The surface this binder covers on the Vibrionaceae phage tail assembly protein is made of two helical stretches and the loops that follow them. It mixes aromatic and small nonpolar side chains with polar groups and exposed backbone. The binder, a 79-residue miniprotein, lies against it with its second and third helices.

Target sequence: MTNPIKDKGQTKVVTLAEPIEKEVKGEMVTIEKVELTKPHSGHLRGVNLNDICQADFDAGKTVIPRISELDERDMLNLDPANWAPLLTALATFFVNTGR

Starting binder: SLEEEVARLERRIDRLQARSEELRAKGLGSPKIEMKVNILAQRVQYIADRVEDPDARDMVRQLIKSTAQAIAKVERAVQ

Here is the predicted structure of the unmutated complex.
Amino acid sequence: MTNPIKDKGQTKVVTLAEPIEKEVKGEMVTIEKVELTKPHSGHLRGVNLNDICQADFDAGKTVIPRISELDERDMLNLDPANWAPLLTALATFFVNTGR
Amino acid sequence: SLEEEVARLERRIDRLQARSEELRAKGLGSPKIEMKVNILAQRVQYIADRVEDPDARDMVRQLIKSTAQAIAKVERAVQ
């Protein structure tokens, strides 16, 4: 039996400080946690990596919709309290965790 | 030590928060800078919460460096 588990790609689950309530197909849904998938070069197109590491709003607004269930409208309406956990989680993809 | 570096970041953020409030009181405040200071303050807290975790040491060291750079940019903006 061969285990097809891939060891590429990792995700980070971010608990939002302020849950997002949005309408999806006429139903109100509440998003309390956002899963970020590890970015690859396609996700980073047009984005300065140093800006990501330094908590830049425009960099986060661009990348986060490419790697999560949030879309650009969600980012435009994002409660300020949610920026810190999302931007910090995004930045942690680009640090060496070593072991 | 990493703890000393975190303490320095905490002091720099405290000064930025005070400076930001001072500018706001003079009618010179910037909502974008105020939001940036708050985000950086929360990131410093994130780092502080993990500074004693040996599994997070490399991440903490790298976040301290990039956070210090972001703080320096804000310091110049509000000098």

Every structure and every change in binding described here comes from a computer prediction, with nothing measured in the lab. Each round makes one mutation in the best design so far and is judged against that design.

Round 1 tries R43→Y in the binder's second helix, and computed binding goes down. The arginine hydrogen-bonds to the backbone of target C53 and L87 and to T88, while resting against A55 and T88. A rigid tyrosine probably cannot bridge those points, and the variant has no reliable predicted placement.

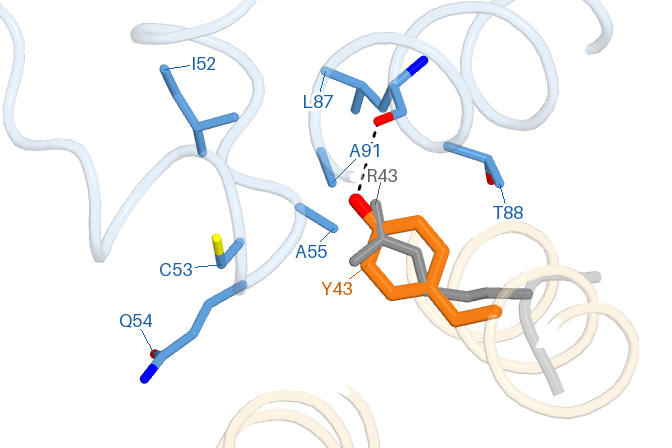
R43→Y near target C53, L87 and T88, with the old side chain in gray, the new one in orange and target residues in blue. These views use one predicted model apiece and draw its polar contacts as dashes; some don't hold up in repeat predictions, and the text doesn't count them.

With K32→E, earlier in the same helix, computed binding stays about level. Lysine lies against target F57, whereas glutamate only grazes it, and binder I39 loses its contact with target L87. The lysine seems to contribute little, but with nothing gained, it stays.

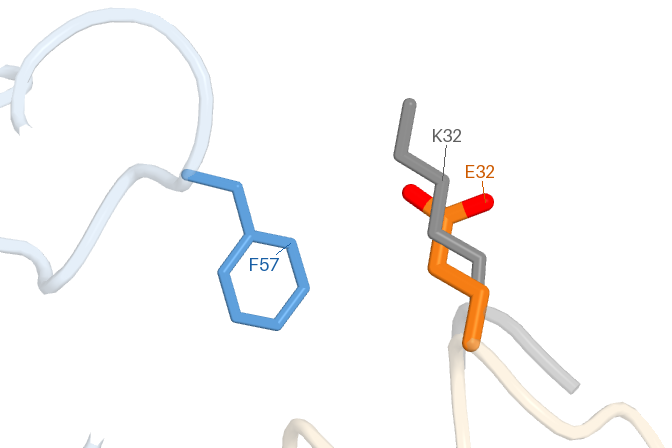
K32→E beside target F57.

Round 3, R43→K, lowers computed binding. Lysine keeps the positive charge, yet the binder's position becomes uncertain. Charge alone appears insufficient: arginine's broad guanidinium tip can donate hydrogen bonds across a wider span than a single amine.

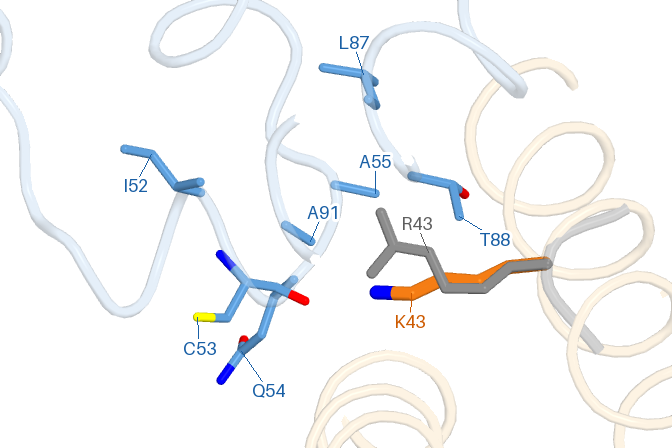
R43→K, overlaid on the earlier design's pose, with target C53, L87 and T88.

Computed binding drops with Y46→E, one turn further along. The tyrosine rests on target T88, and no dependable complex is predicted with glutamate. Trading a broad ring for a negative charge plausibly removes useful packing.

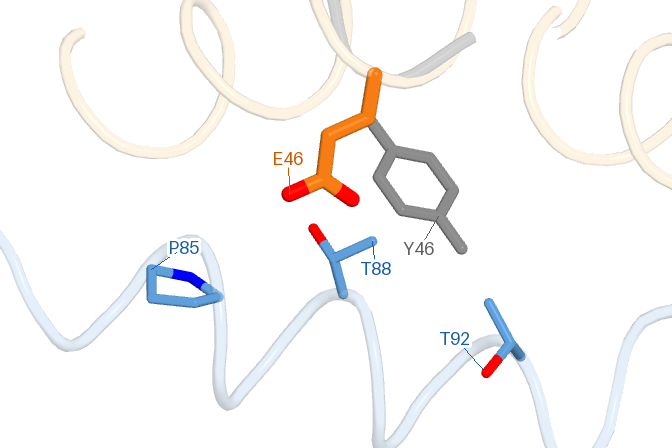
Y46→E with target P85, T88 and T92.

Round 5 moves to the third helix with Q62→K, and computed binding falls. Glutamine sits against target V95. A charge may be unwelcome beside that nonpolar residue, though the variant's placement is too uncertain to tell.

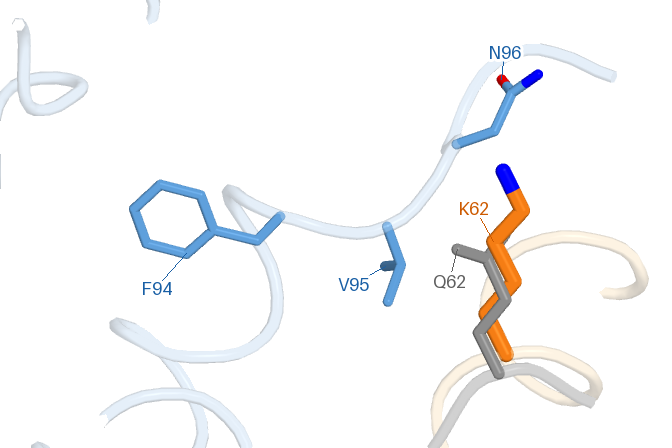
Q62→K alongside target F94, V95 and N96.

Next, R43→Q sends computed binding down. Glutamine can donate hydrogen bonds, but it is probably too short to link target C53 and L87 as arginine does. No clear binding arrangement emerges.

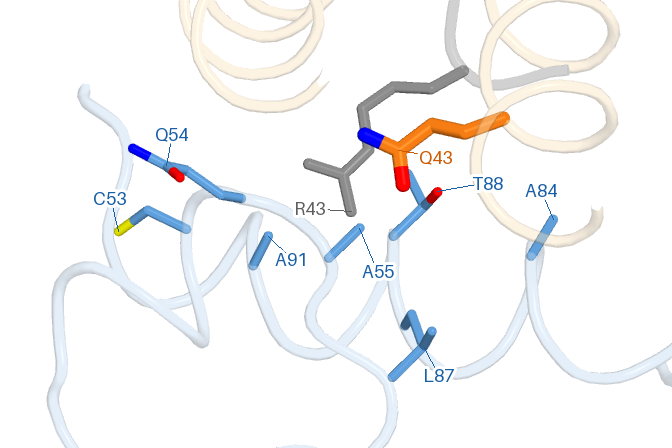
R43→Q among target C53, A55, L87 and T88.

Under M59→N, in the third helix, computed binding declines. Methionine lays its flexible, greasy chain against target T92 and V95. Short, polar asparagine likely covers them poorly, and the prediction no longer settles on a trustworthy fit.

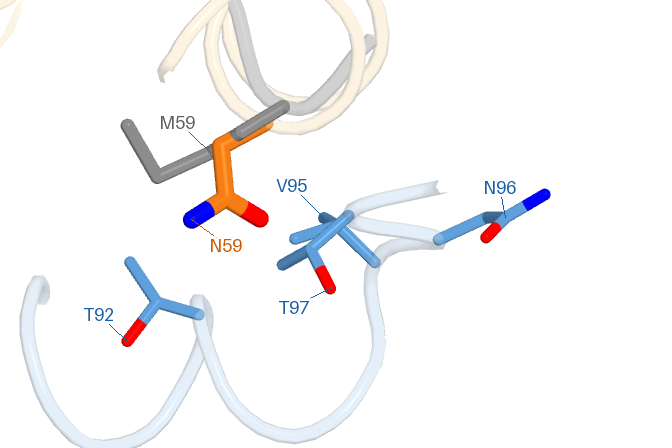
M59→N, superimposed on the earlier pose, near target T92, V95 and N96.

Round 8 brings L63→Y, a turn away, and computed binding goes down. Leucine also leans on target V95. The larger tyrosine may crowd this spot, although its contacts cannot be read with confidence. The starting binder remains the best design so far.

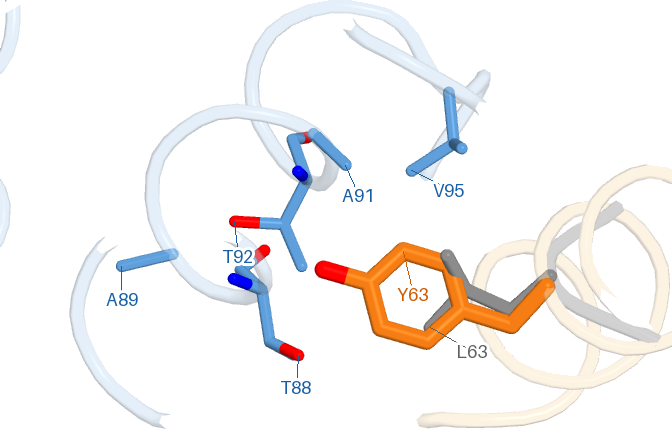
L63→Y, placed on the earlier pose, with target T88, T92 and V95.

Round 9 makes S66→F in the third helix, and computed binding rises sharply. Serine touches target C53 and hydrogen-bonds to its backbone. Phenylalanine gives up that bond but spreads across C53, Q54 and V95, reaching both segments of the site. The extra buried surface probably outweighs the lost bond, and F66 is carried forward.

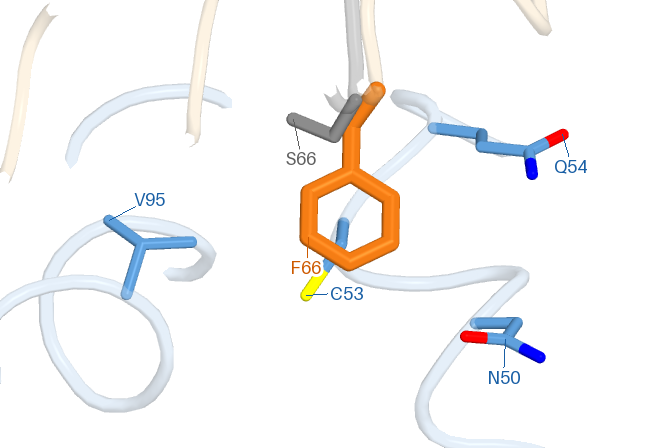
S66→F with target N50, C53, Q54 and V95.

On that background, K32→R raises computed binding. The lysine by now has no consistent partner on the target. Arginine lies against target F57 and forms a salt bridge with target D58, so its flat, charged tip seems well suited to an aromatic ring next to an acid. R32 joins F66 in the best design so far.

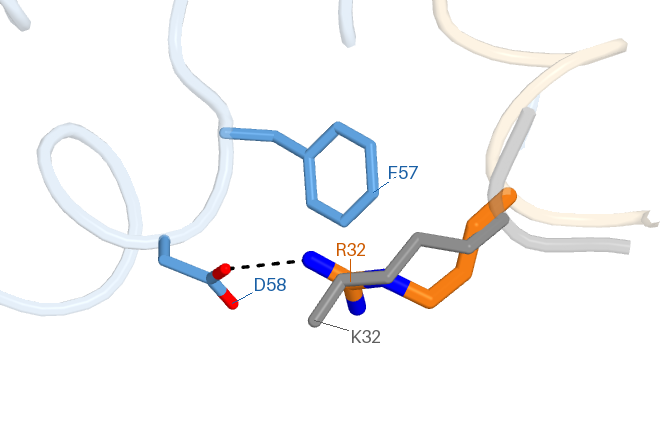
K32→R beside target F57 and D58.

Computed binding falls in round 11 with K73→E, late in the third helix. Lysine hydrogen-bonds to target Q54, which glutamate hardly reaches. Binder K36 picks up a contact with target A55, apparently too little to compensate.

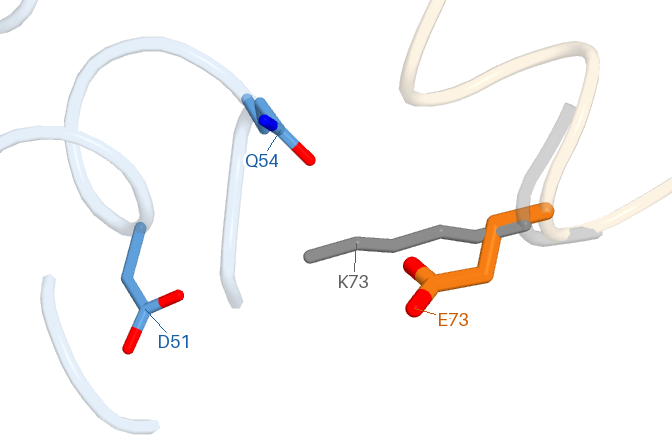
K73→E near target D51 and Q54.

Round 12 tests R43→Q with F66 and R32 in place, and computed binding drops steeply. Arginine's hydrogen bonds to target C53, L87 and T88 disappear, leaving glutamine just brushing C53, A55 and T88. This supports the idea that reach matters here.

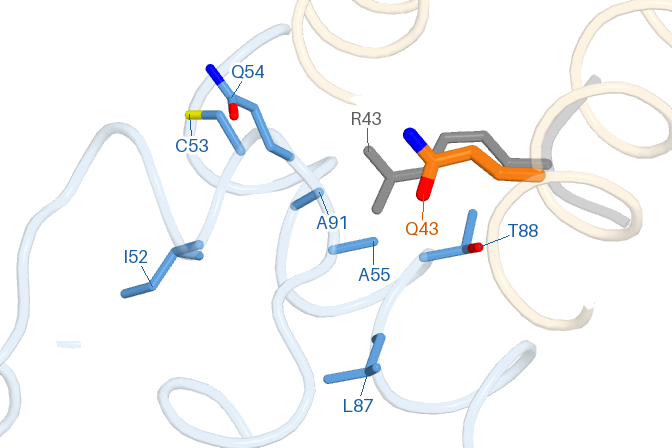
R43→Q with target C53, A55, L87 and T88.

A nonpolar substitution, R43→L, takes computed binding far down. Leucine's side chain cannot form any of arginine's hydrogen bonds, and it only skims target A55 and T88, offering little packing in exchange.

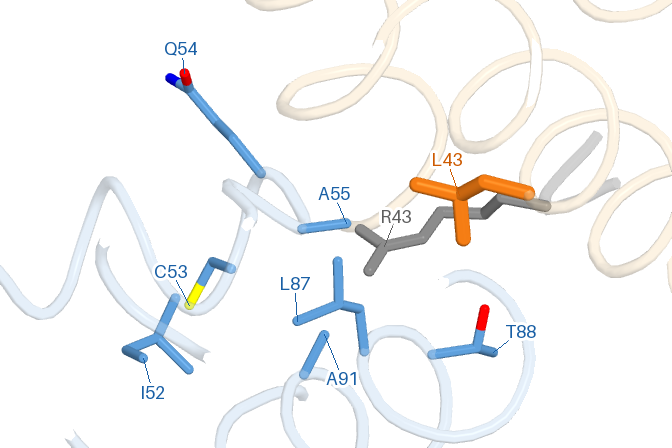
R43→L among target C53, A55, L87 and T88.

When L63→Y is made in the best design so far, computed binding plunges. Leucine's contact with target V95 gives way to a complex that cannot be placed reliably. Binder positions 63 and 66 both touch that valine, yet seemingly only 66 has room for a ring.

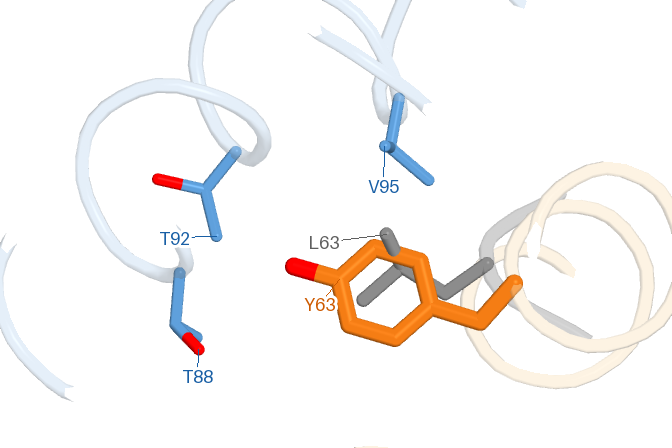
L63→Y near target T88, T92 and V95.

Round 15 tries I39→V in the middle of the second helix, and computed binding goes up. Valine, smaller by one carbon, keeps isoleucine's contacts with target F57, W83 and A84 but loses L87, while binder R43 stops resting on target A55. These contacts do not explain the gain, though a smaller side chain might let the helix seat more comfortably. V39 is kept.

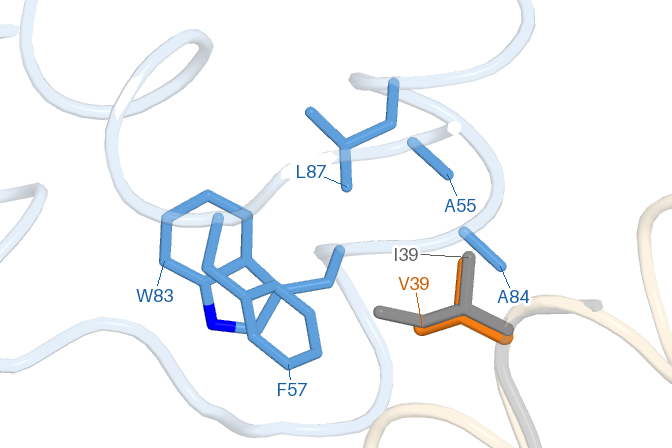
I39→V facing target F57, W83, A84 and L87.

At the same position, V39→N cuts computed binding heavily. Asparagine still meets target F57 and A84 but loses W83. Binder R32 also comes off F57, and binder R43 shifts its packing from target T88 to A55. Since asparagine is close to valine in size, the likely problem is a polar amide in a hydrophobic patch.

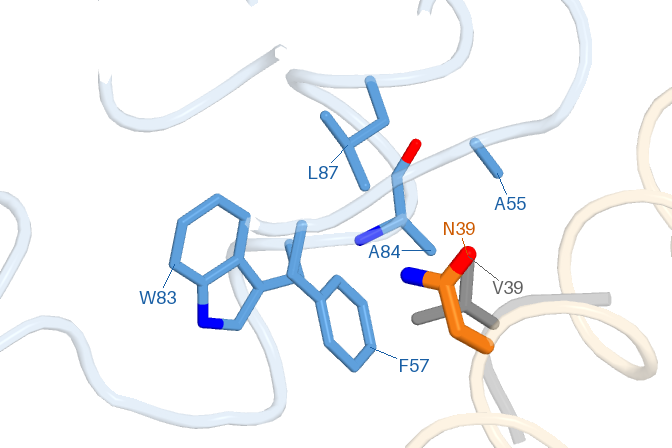
V39→N facing target F57, W83 and A84.

Computed binding goes down a long way with Y46→V. The tyrosine now covers both T88 and T92 of the target, while valine holds no lasting contact. Being hydrophobic appears to be of little use if the side chain falls short of the surface.

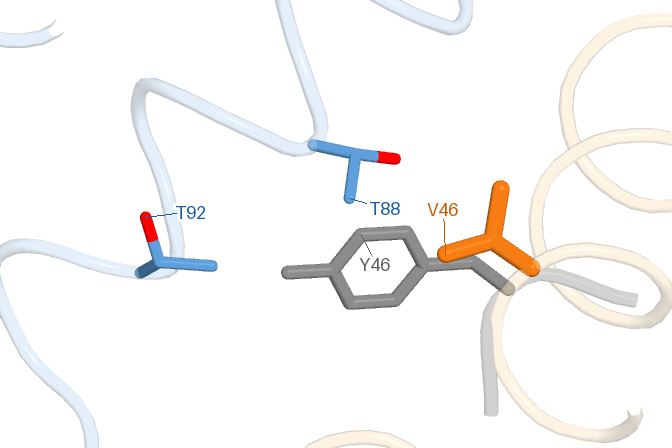
Y46→V beside target T88 and T92.

Round 18 makes L40→N in the second helix, and computed binding falls sharply. Leucine only grazes target Q54 and A55, and asparagine has no steady partner. However, binder K36 loses its hydrogen bonds to the backbone of those residues and binder R32 leaves target F57, while binder M59 gains a contact with target N96. The leucine may work indirectly, holding its neighbors in position.

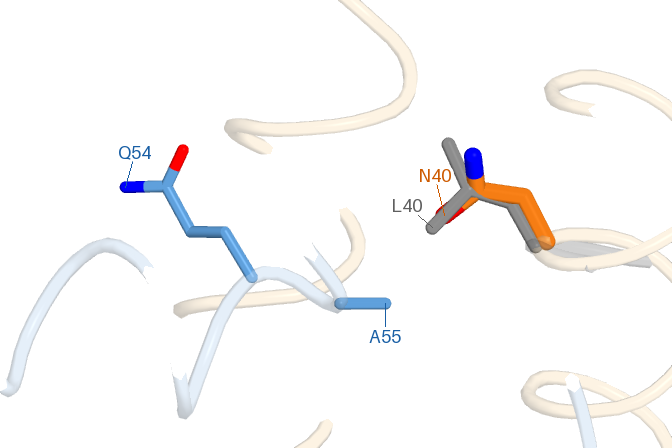
L40→N near target Q54 and A55.

With K36→I, a turn earlier, computed binding suffers a large drop. Lysine runs along target F57 and hydrogen-bonds to the backbone of Q54 and A55. Isoleucine has no side-chain donor, which may be why the binder finds no convincing position.

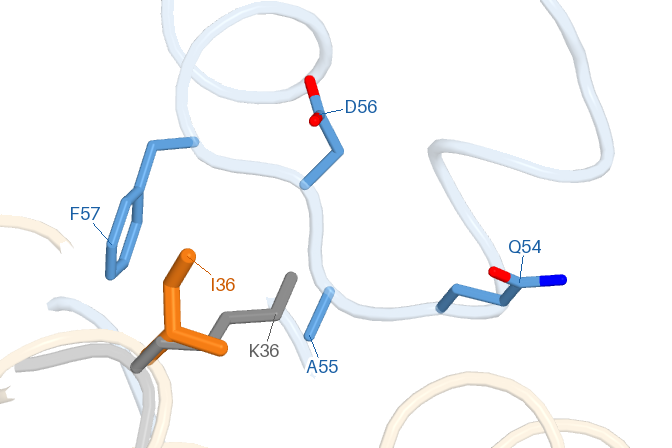
K36→I, overlaid on the earlier pose, with target Q54, A55, D56 and F57.

The best design overall combines K32→R, I39→V and S66→F. Its computed binding is far above that of the start, and its interface is predicted with confidence.

Final binder: SLEEEVARLERRIDRLQARSEELRAKGLGSPRIEMKVNVLAQRVQYIADRVEDPDARDMVRQLIKFTAQAIAKVERAVQ

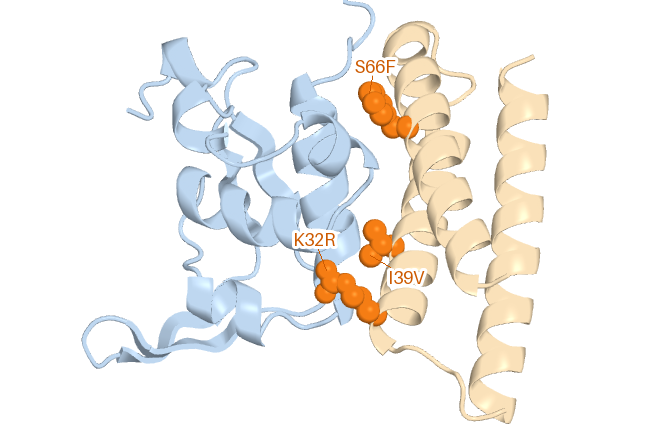
The final complex, with the target in pale blue, the binder in pale orange and side chains that differ from the start as orange spheres.

Against this target, the predictions favor long hydrogen-bond donors that reach exposed backbone: binder K36 for target Q54 and A55, and binder R43 for target C53 and L87. Neither lysine, glutamine, leucine nor tyrosine stands in for that arginine. At the edges, they favor arginine at binder position 32, beside target F57 and D58, and lysine at 73, bonded to target Q54.

They also favor packing groups sized to their spots. That means a compact valine at binder position 39 against target F57, W83 and A84, a tyrosine at 46 over target T88 and T92, and a phenylalanine at 66 spanning target C53, Q54 and V95. Binder M59, Q62 and L63 gather around that same V95, and binder L40 seems to lend support from behind. The changes to avoid, by these predictions, are asparagine at binder positions 39, 40 or 59, loss of the ring at 46, a lysine at 62, a bulky tyrosine at 63, a reversed charge at 73, and nonpolar replacements for the donors at 36 and 43.